# Mutating a minibinder against a Sphingomonas LprI-like protein

The target is the lysozyme inhibitor LprI-like N-terminal domain-containing protein from Sphingomonas.

Target sequence: MSIIIATLLLTAADPCSGSTTRDVEQCLAVNLARADAVLNRYYTAAVARLTRDQELTALAKLRTSEREWIAYRDTECDAVYENWKGGTIRGAVSLSCRTALTKARTMAIWQNWLTYADTTPPILPKPQGER

Starting binder sequence: DDDEELKALVALAKQAAEKGDPKTAIKFLDFLLSNYFFDDFESPESERQKEQLRELKEKYKKQQ

All structures and outcomes here are computed predictions, and none has been checked by experiment.

## The two helices and their neighbouring loops

The first mutant, Leu9Phe with Phe28Val, is expected to be a weaker binder than the starting design, which remains the baseline. In the binder's first helix, Phe9 still meets target Leu28 and also reaches Ala92, Val93 and Ser96. In the second helix, Val28 stays against target Trp84 and Ile89 but loses Val93. Added bulk at one site may not repay its removal at the other.

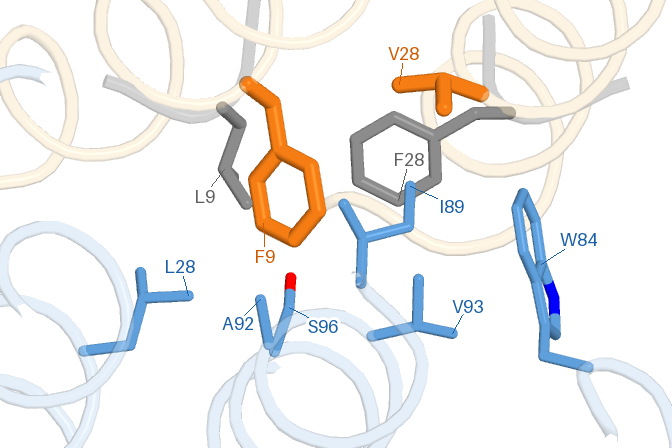
Leu9Phe and Phe28Val near target Leu28, Trp84, Ile89 and Val93, with old side chains in gray, new ones in orange and target residues in blue. These views use one predicted model apiece and draw its polar contacts as dashes; a bond that most other predictions lack is treated as absent in the text.

Phe31Met with Phe41Gln is predicted to be very damaging. In the baseline, Phe31 of the second helix lies against target Trp84, Val93, Ser96 and Cys97, while loop residue Phe41 rests on target Lys126. The mutant cannot be placed reliably on the target, so lost aromatic packing is only a plausible explanation.

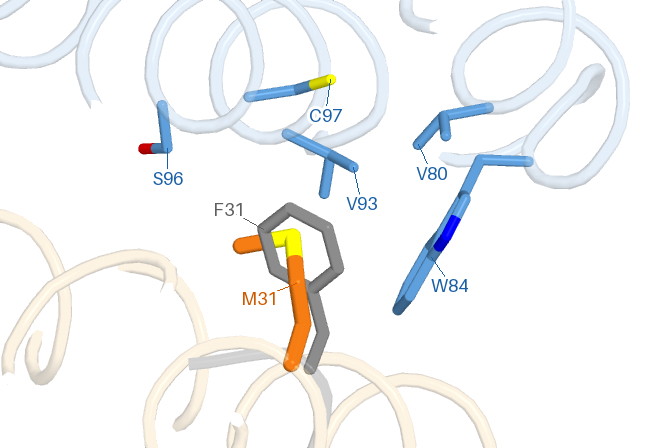
Phe31Met beside target Val80, Trp84, Val93, Ser96 and Cys97.

Asp1Ser with Lys27Arg is predicted to boost binding, and both mutations enter the baseline. Ser1 grazes target Cys16 and Asn31, whereas the aspartate has no stable partner. Arg27, like the lysine, hydrogen-bonds to the backbone of target Asn83 and lies against Trp84. Such similar contacts leave the gain largely unexplained.

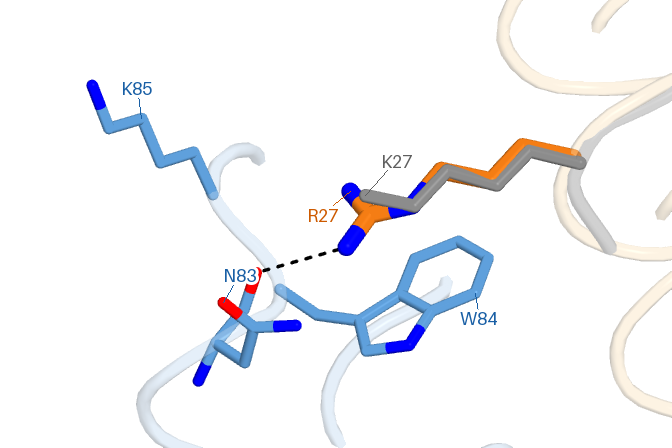
Lys27Arg beside target Asn83, Trp84 and Lys85.

With Asp2Gln, Glu5Gln and Arg27Met, the modelled interaction gets much weaker. No dependable binding position emerges. The mutations remove the charge that pairs Asp2 with target Lys103, alter the Glu5 group that hydrogen-bonds to target Asn31, and leave position 27 without a side-chain donor for target Asn83. Any of these changes could contribute.

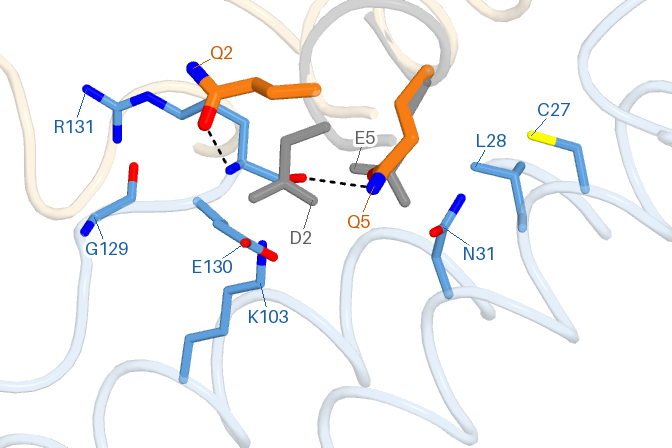
Glu5Gln and Asp2Gln near target Leu28, Asn31 and Lys103.

Pairing Phe28Gly with Phe31Trp is predicted to be severely harmful. Trp31 covers target Val93, Ser96 and Cys97 as the baseline phenylalanine does, and also meets Trp84. Gly28, however, only skims target Trp84 and Ile89 and no longer reaches Val93. Glycine probably leaves a hydrophobic gap and may loosen the helix, although a cost from the tryptophan cannot be excluded.

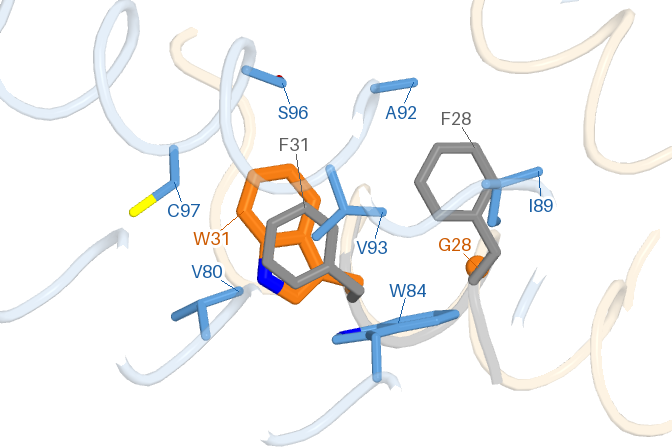
Phe31Trp and Phe28Gly among target Trp84, Ile89, Val93, Ser96 and Cys97.

Asn35Val, in the second helix, is predicted to diminish binding. The asparagine only brushes target Ala100, and the valine sits just as lightly on Ala100 and Ser96. The cost may be indirect: binder Phe31 leaves target Cys97, binder Phe37 leaves target Ala100, and binder Asp2 loses its salt bridge. A β-branched side chain is generally ill suited to a helix and could disturb its neighbours.

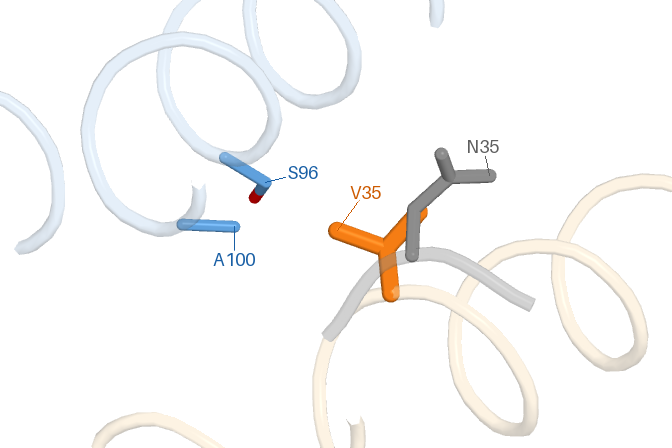
Asn35Val beside target Ser96 and Ala100.

## The target's loops and the binder's loop after the second helix

The combination of Ala11Lys, Asp39Val and Phe41Ala is predicted to be advantageous and becomes the baseline. Where Ala11 has no lasting contact, Lys11 extends from the first helix to hydrogen-bond with the backbone of target Cys16, Ser17 and Gly18, a natural role for an ammonium group. Val39 settles against target Gln128 and Gly129, while the aspartate scarcely reaches Gln128. Position 41 has no stable contact in either design. The new contacts suggest that positions 11 and 39 contribute, but their effects are not separated.

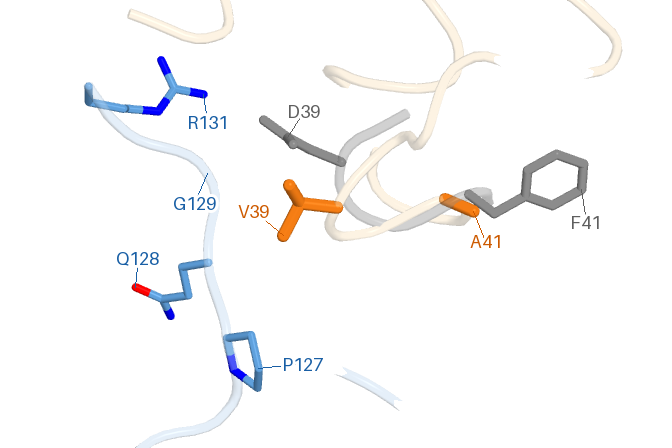
Asp39Val and Phe41Ala near target Pro127, Gln128, Gly129 and Arg131.

A mutant carrying Glu4Lys, Phe28Ala and Phe37Trp is expected to bind more weakly. Lys4 keeps the contact with target Cys16. Trp37 retains the phenylalanine's packing on target Ala100, Lys103, Ala104 and Met107, extends to Gly129, Glu130 and Arg131, and hydrogen-bonds to the Ala100 backbone. Ala28, though, loses target Val93 and hardly reaches Trp84 or Ile89. Shrinking position 28 may outweigh the broader loop contact, and the charge reversal may also play a part.

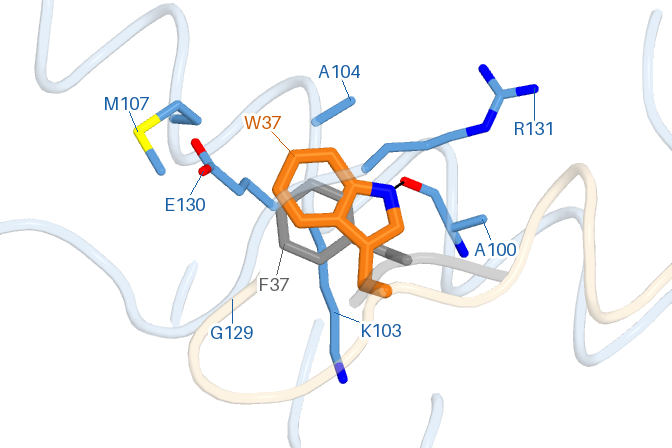
Phe37Trp among target Ala100, Lys103, Ala104, Met107 and Gly129 to Arg131.

Lys11Arg is predicted to be harmless but brings no gain, so lysine stays. Arginine bonds to the backbone of target Cys16 and Gly18, though not Ser17. Either long, positively charged donor appears able to serve this loop.

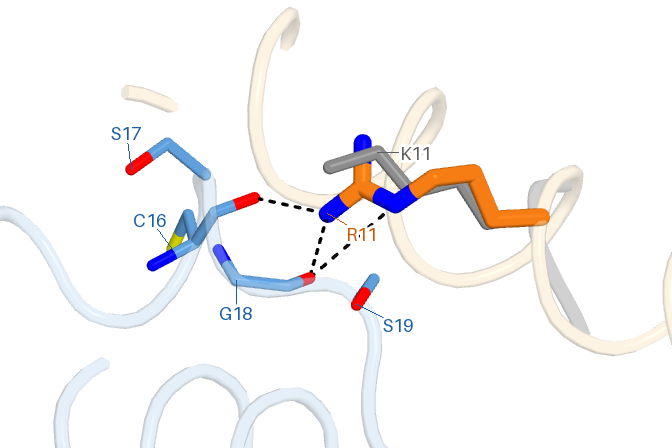
Lys11Arg beside target Cys16, Ser17, Gly18 and Ser19.

Together, Lys11Glu, Phe31Ile and Phe37Gly are predicted to diminish binding sharply. The mutant has no trustworthy modelled position, so only the old contacts offer guidance. Glutamate cannot donate the lysine's hydrogen bonds to the target backbone, isoleucine replaces the ring lying on target Val93 and Cys97, and glycine offers no side chain to the target patch from Ala100 to Met107.

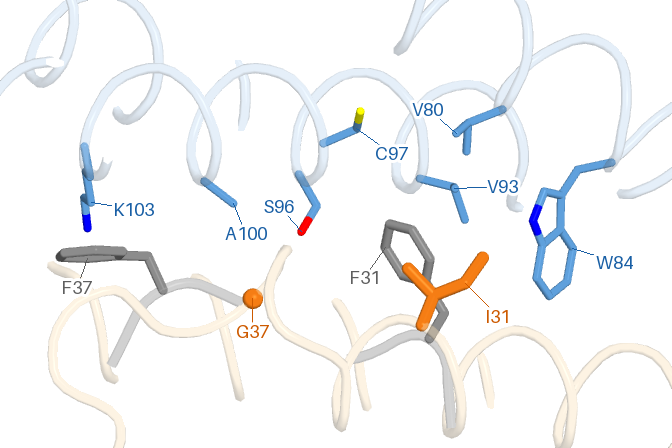
Phe31Ile and Phe37Gly near target Trp84, Val93, Cys97, Ala100 and Lys103.

## The surface around target Ile89

With Ala16Gly alone, the modelled interaction gets weaker. The alanine methyl group, on the first helix, just touches target Ile89, and glycine loses that contact. The missing methyl and glycine's lower helix propensity are both possible causes.

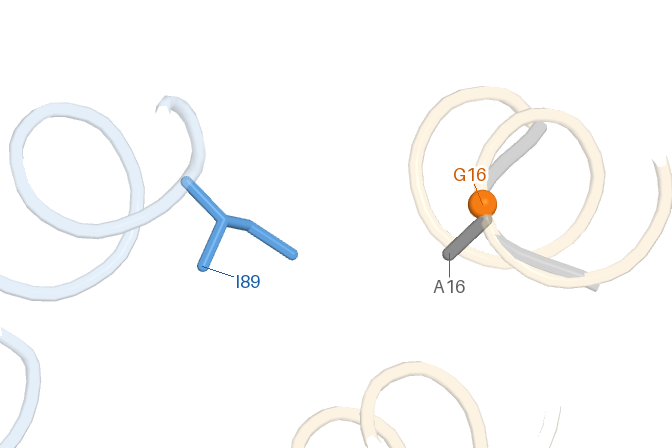
Ala16Gly beside target Ile89.

The set Ser1His, Lys11Tyr and Thr24Met is predicted to be harmful. Met24 lies against target Trp84 and Ile89, where threonine only grazes Ile89. His1, however, loses the serine's backbone hydrogen bond to target Asn31 and its packing on Arg131. Tyr11 trades the bonds to target Cys16, Ser17 and Gly18 for packing and a backbone bond at Ser19, while binder Gln15 loses its own bond to that serine. These polar losses may exceed the hydrophobic gain.

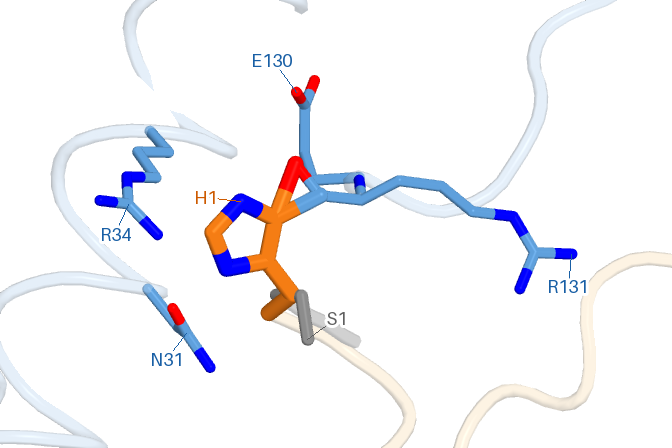
Ser1His near target Asn31, Arg34, Glu130 and Arg131.

Ala16Leu is predicted to be helpful and is carried into the baseline. Leucine turns a marginal contact with target Ile89 into proper packing between aliphatic side chains. The predicted order at this position, glycine below alanine below leucine, suggests that hydrophobic reach towards that isoleucine matters. Contacts also rearrange further away: binder Glu4 gains a hydrogen bond to target Asn31 and a salt bridge with Arg34, while binder Ser1 gives up its bond to target Asn31.

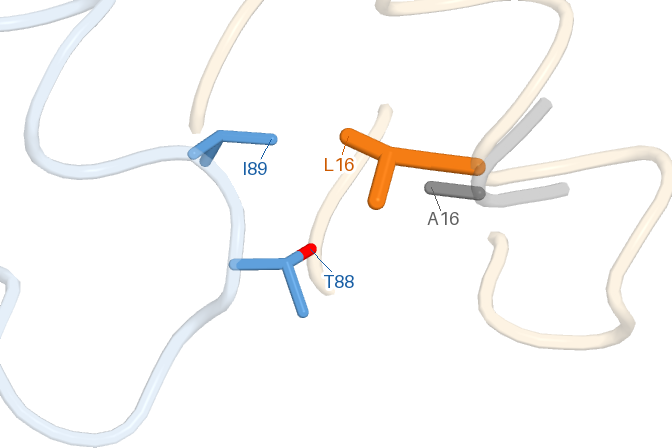
Ala16Leu beside target Thr88 and Ile89.

Leu9Tyr, Thr24Met and Arg27Asn yield what is expected to be a weaker binder. Tyr9 meets the same target residues as leucine, Leu28 and Ser96, and Met24 adds target Trp84 to the existing Ile89 contact. The shorter Asn27 still touches target Trp84 but loses the bond to the Asn83 backbone, and binder Leu12 comes away from target Val24. Those losses may explain the decline, although Met24 appears in two unfavourable mutants and could share the blame.

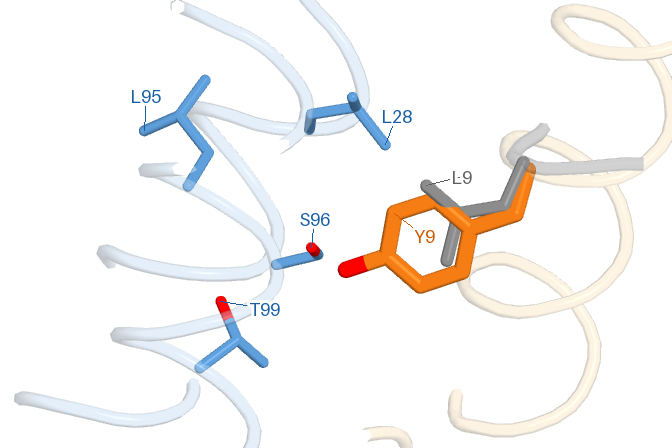
Leu9Tyr among target Leu28, Leu95, Ser96 and Thr99.

## The polar edge at target Asn31, Arg34 and Lys103

Glu5Ala with Gln64Leu is predicted to be tolerated, with no clear change, and the baseline is kept. Ala5 still rests on target Asn31 but gives up Thr99 and the salt bridge with Lys103. Binder position 64 has no stable target contact with either side chain. The salt bridge seems dispensable here, perhaps because binder Asp2 forms new hydrogen bonds with target Asn31 and Glu130.

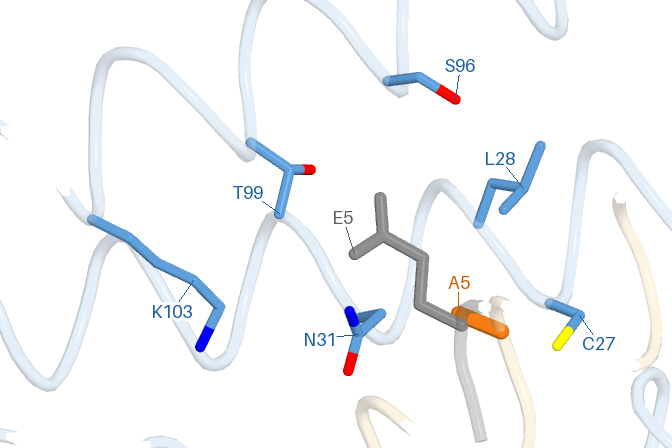
Glu5Ala near target Leu28, Asn31, Thr99 and Lys103.

When Glu4Val, Gln15Gly and Phe37Thr are combined, the modelled interaction gets far weaker. Val4 keeps target Cys16 but cannot make the glutamate's polar bonds to Asn31 and Arg34. Gly15 loses the bond to the backbone of target Ser19, and Thr37 retains only target Lys103 from the patch that phenylalanine covers. Separate parts of the interface erode at once, so no single mutation can be held responsible.

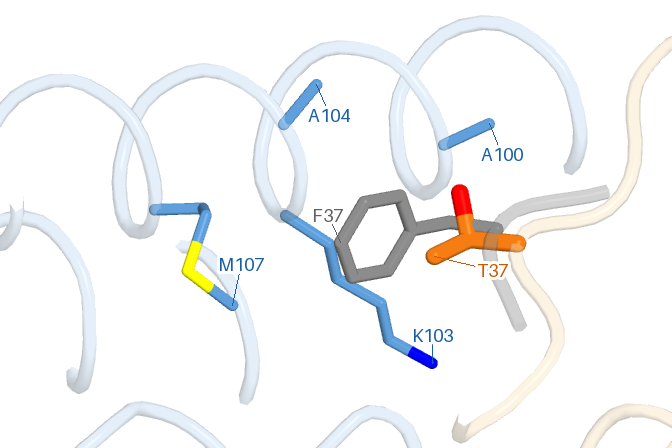
Phe37Thr beside target Ala100, Lys103, Ala104 and Met107.

Glu4Gln with Val39Gln is predicted to be highly damaging. Gln4 removes a negative charge close to target Asp14, but it loses the bond to target Asn31 and holds Arg34 by a hydrogen bond instead of a salt bridge. Gln39 leaves target Gln128 to bond with the Ala100 backbone and lie on Ala104, while binder Phe37 loses target Ala100, Lys103 and Ala104. The glutamine at position 39 may therefore displace the ring from its site.

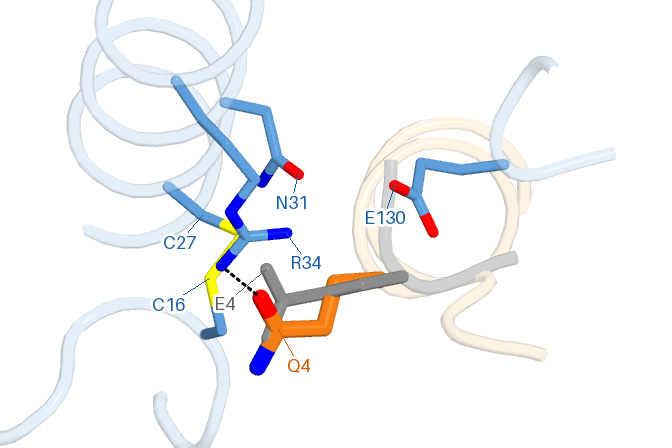
Glu4Gln near target Cys16, Asn31 and Arg34.

The mutant with Glu4Ser, Glu5Val and Leu12Val is expected to be a much weaker binder. Ser4 merely brushes target Cys16 and Val5 keeps only target Asn31, so the salt bridges to target Arg34 and Lys103 both disappear. Val12 still meets target Val24 and Ile89, but the binder shifts, and its Ala8, Leu9 and Phe31 lose target Cys27, Ser96 and Val80, respectively. Lost charge pairing and new β-branched residues in the first helix could each contribute.

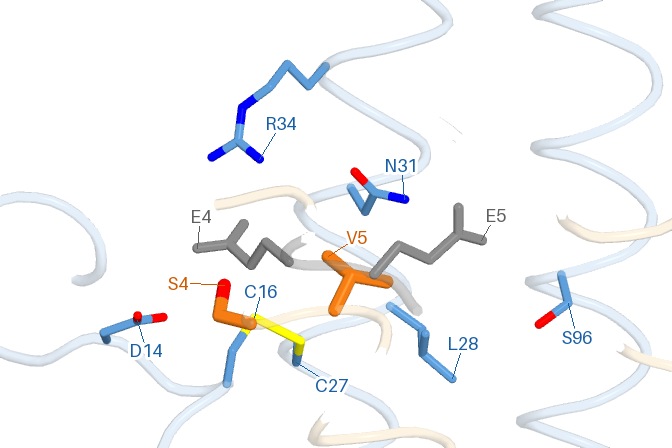
Glu5Val and Glu4Ser near target Asp14, Cys16, Asn31 and Arg34.

## The interface as a whole

The best design overall is the baseline established by Ala16Leu, which also carries Asp1Ser, Ala11Lys, Lys27Arg, Asp39Val and Phe41Ala. It is expected to be a far stronger binder than the starting design, and its interface is modelled with confidence.

Final binder sequence: SDDEELKALVKLAKQLAEKGDPKTAIRFLDFLLSNYFFVDAESPESERQKEQLRELKEKYKKQQ

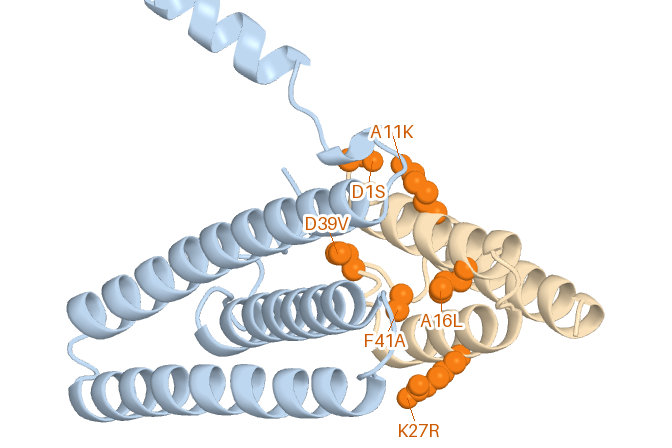
The final complex, with the target in pale blue, the binder in pale orange and side chains that differ from the start as orange spheres.

The predictions favor a hydrophobic centre in which binder Phe28 and Phe31 cover the surface around target Trp84 and Val93, while binder Leu12 and Leu16 close on target Ile89. In the binder's loop, they favor Phe37 on the target patch from Ala100 to Met107, with nonpolar Val39 against target Gln128. The preference for leucine at position 16 rests on single mutations, whereas the others are inferred from combined ones.

At the rim, the favored binder residues are a long, positive donor at position 11 and glutamine at position 15 for the target backbone from Cys16 to Ser19, arginine at position 27 for the backbone of target Asn83, and glutamate at position 4 for target Asn31 and Arg34. Binder positions 5, 41 and 64 appear more permissive. The predictions argue against shrinking the phenylalanines at positions 28, 31 and 37, putting glycine in the contacting helices or valine at position 35, removing the negative charge at position 4, and adding a loop side chain that competes with Phe37 for its site.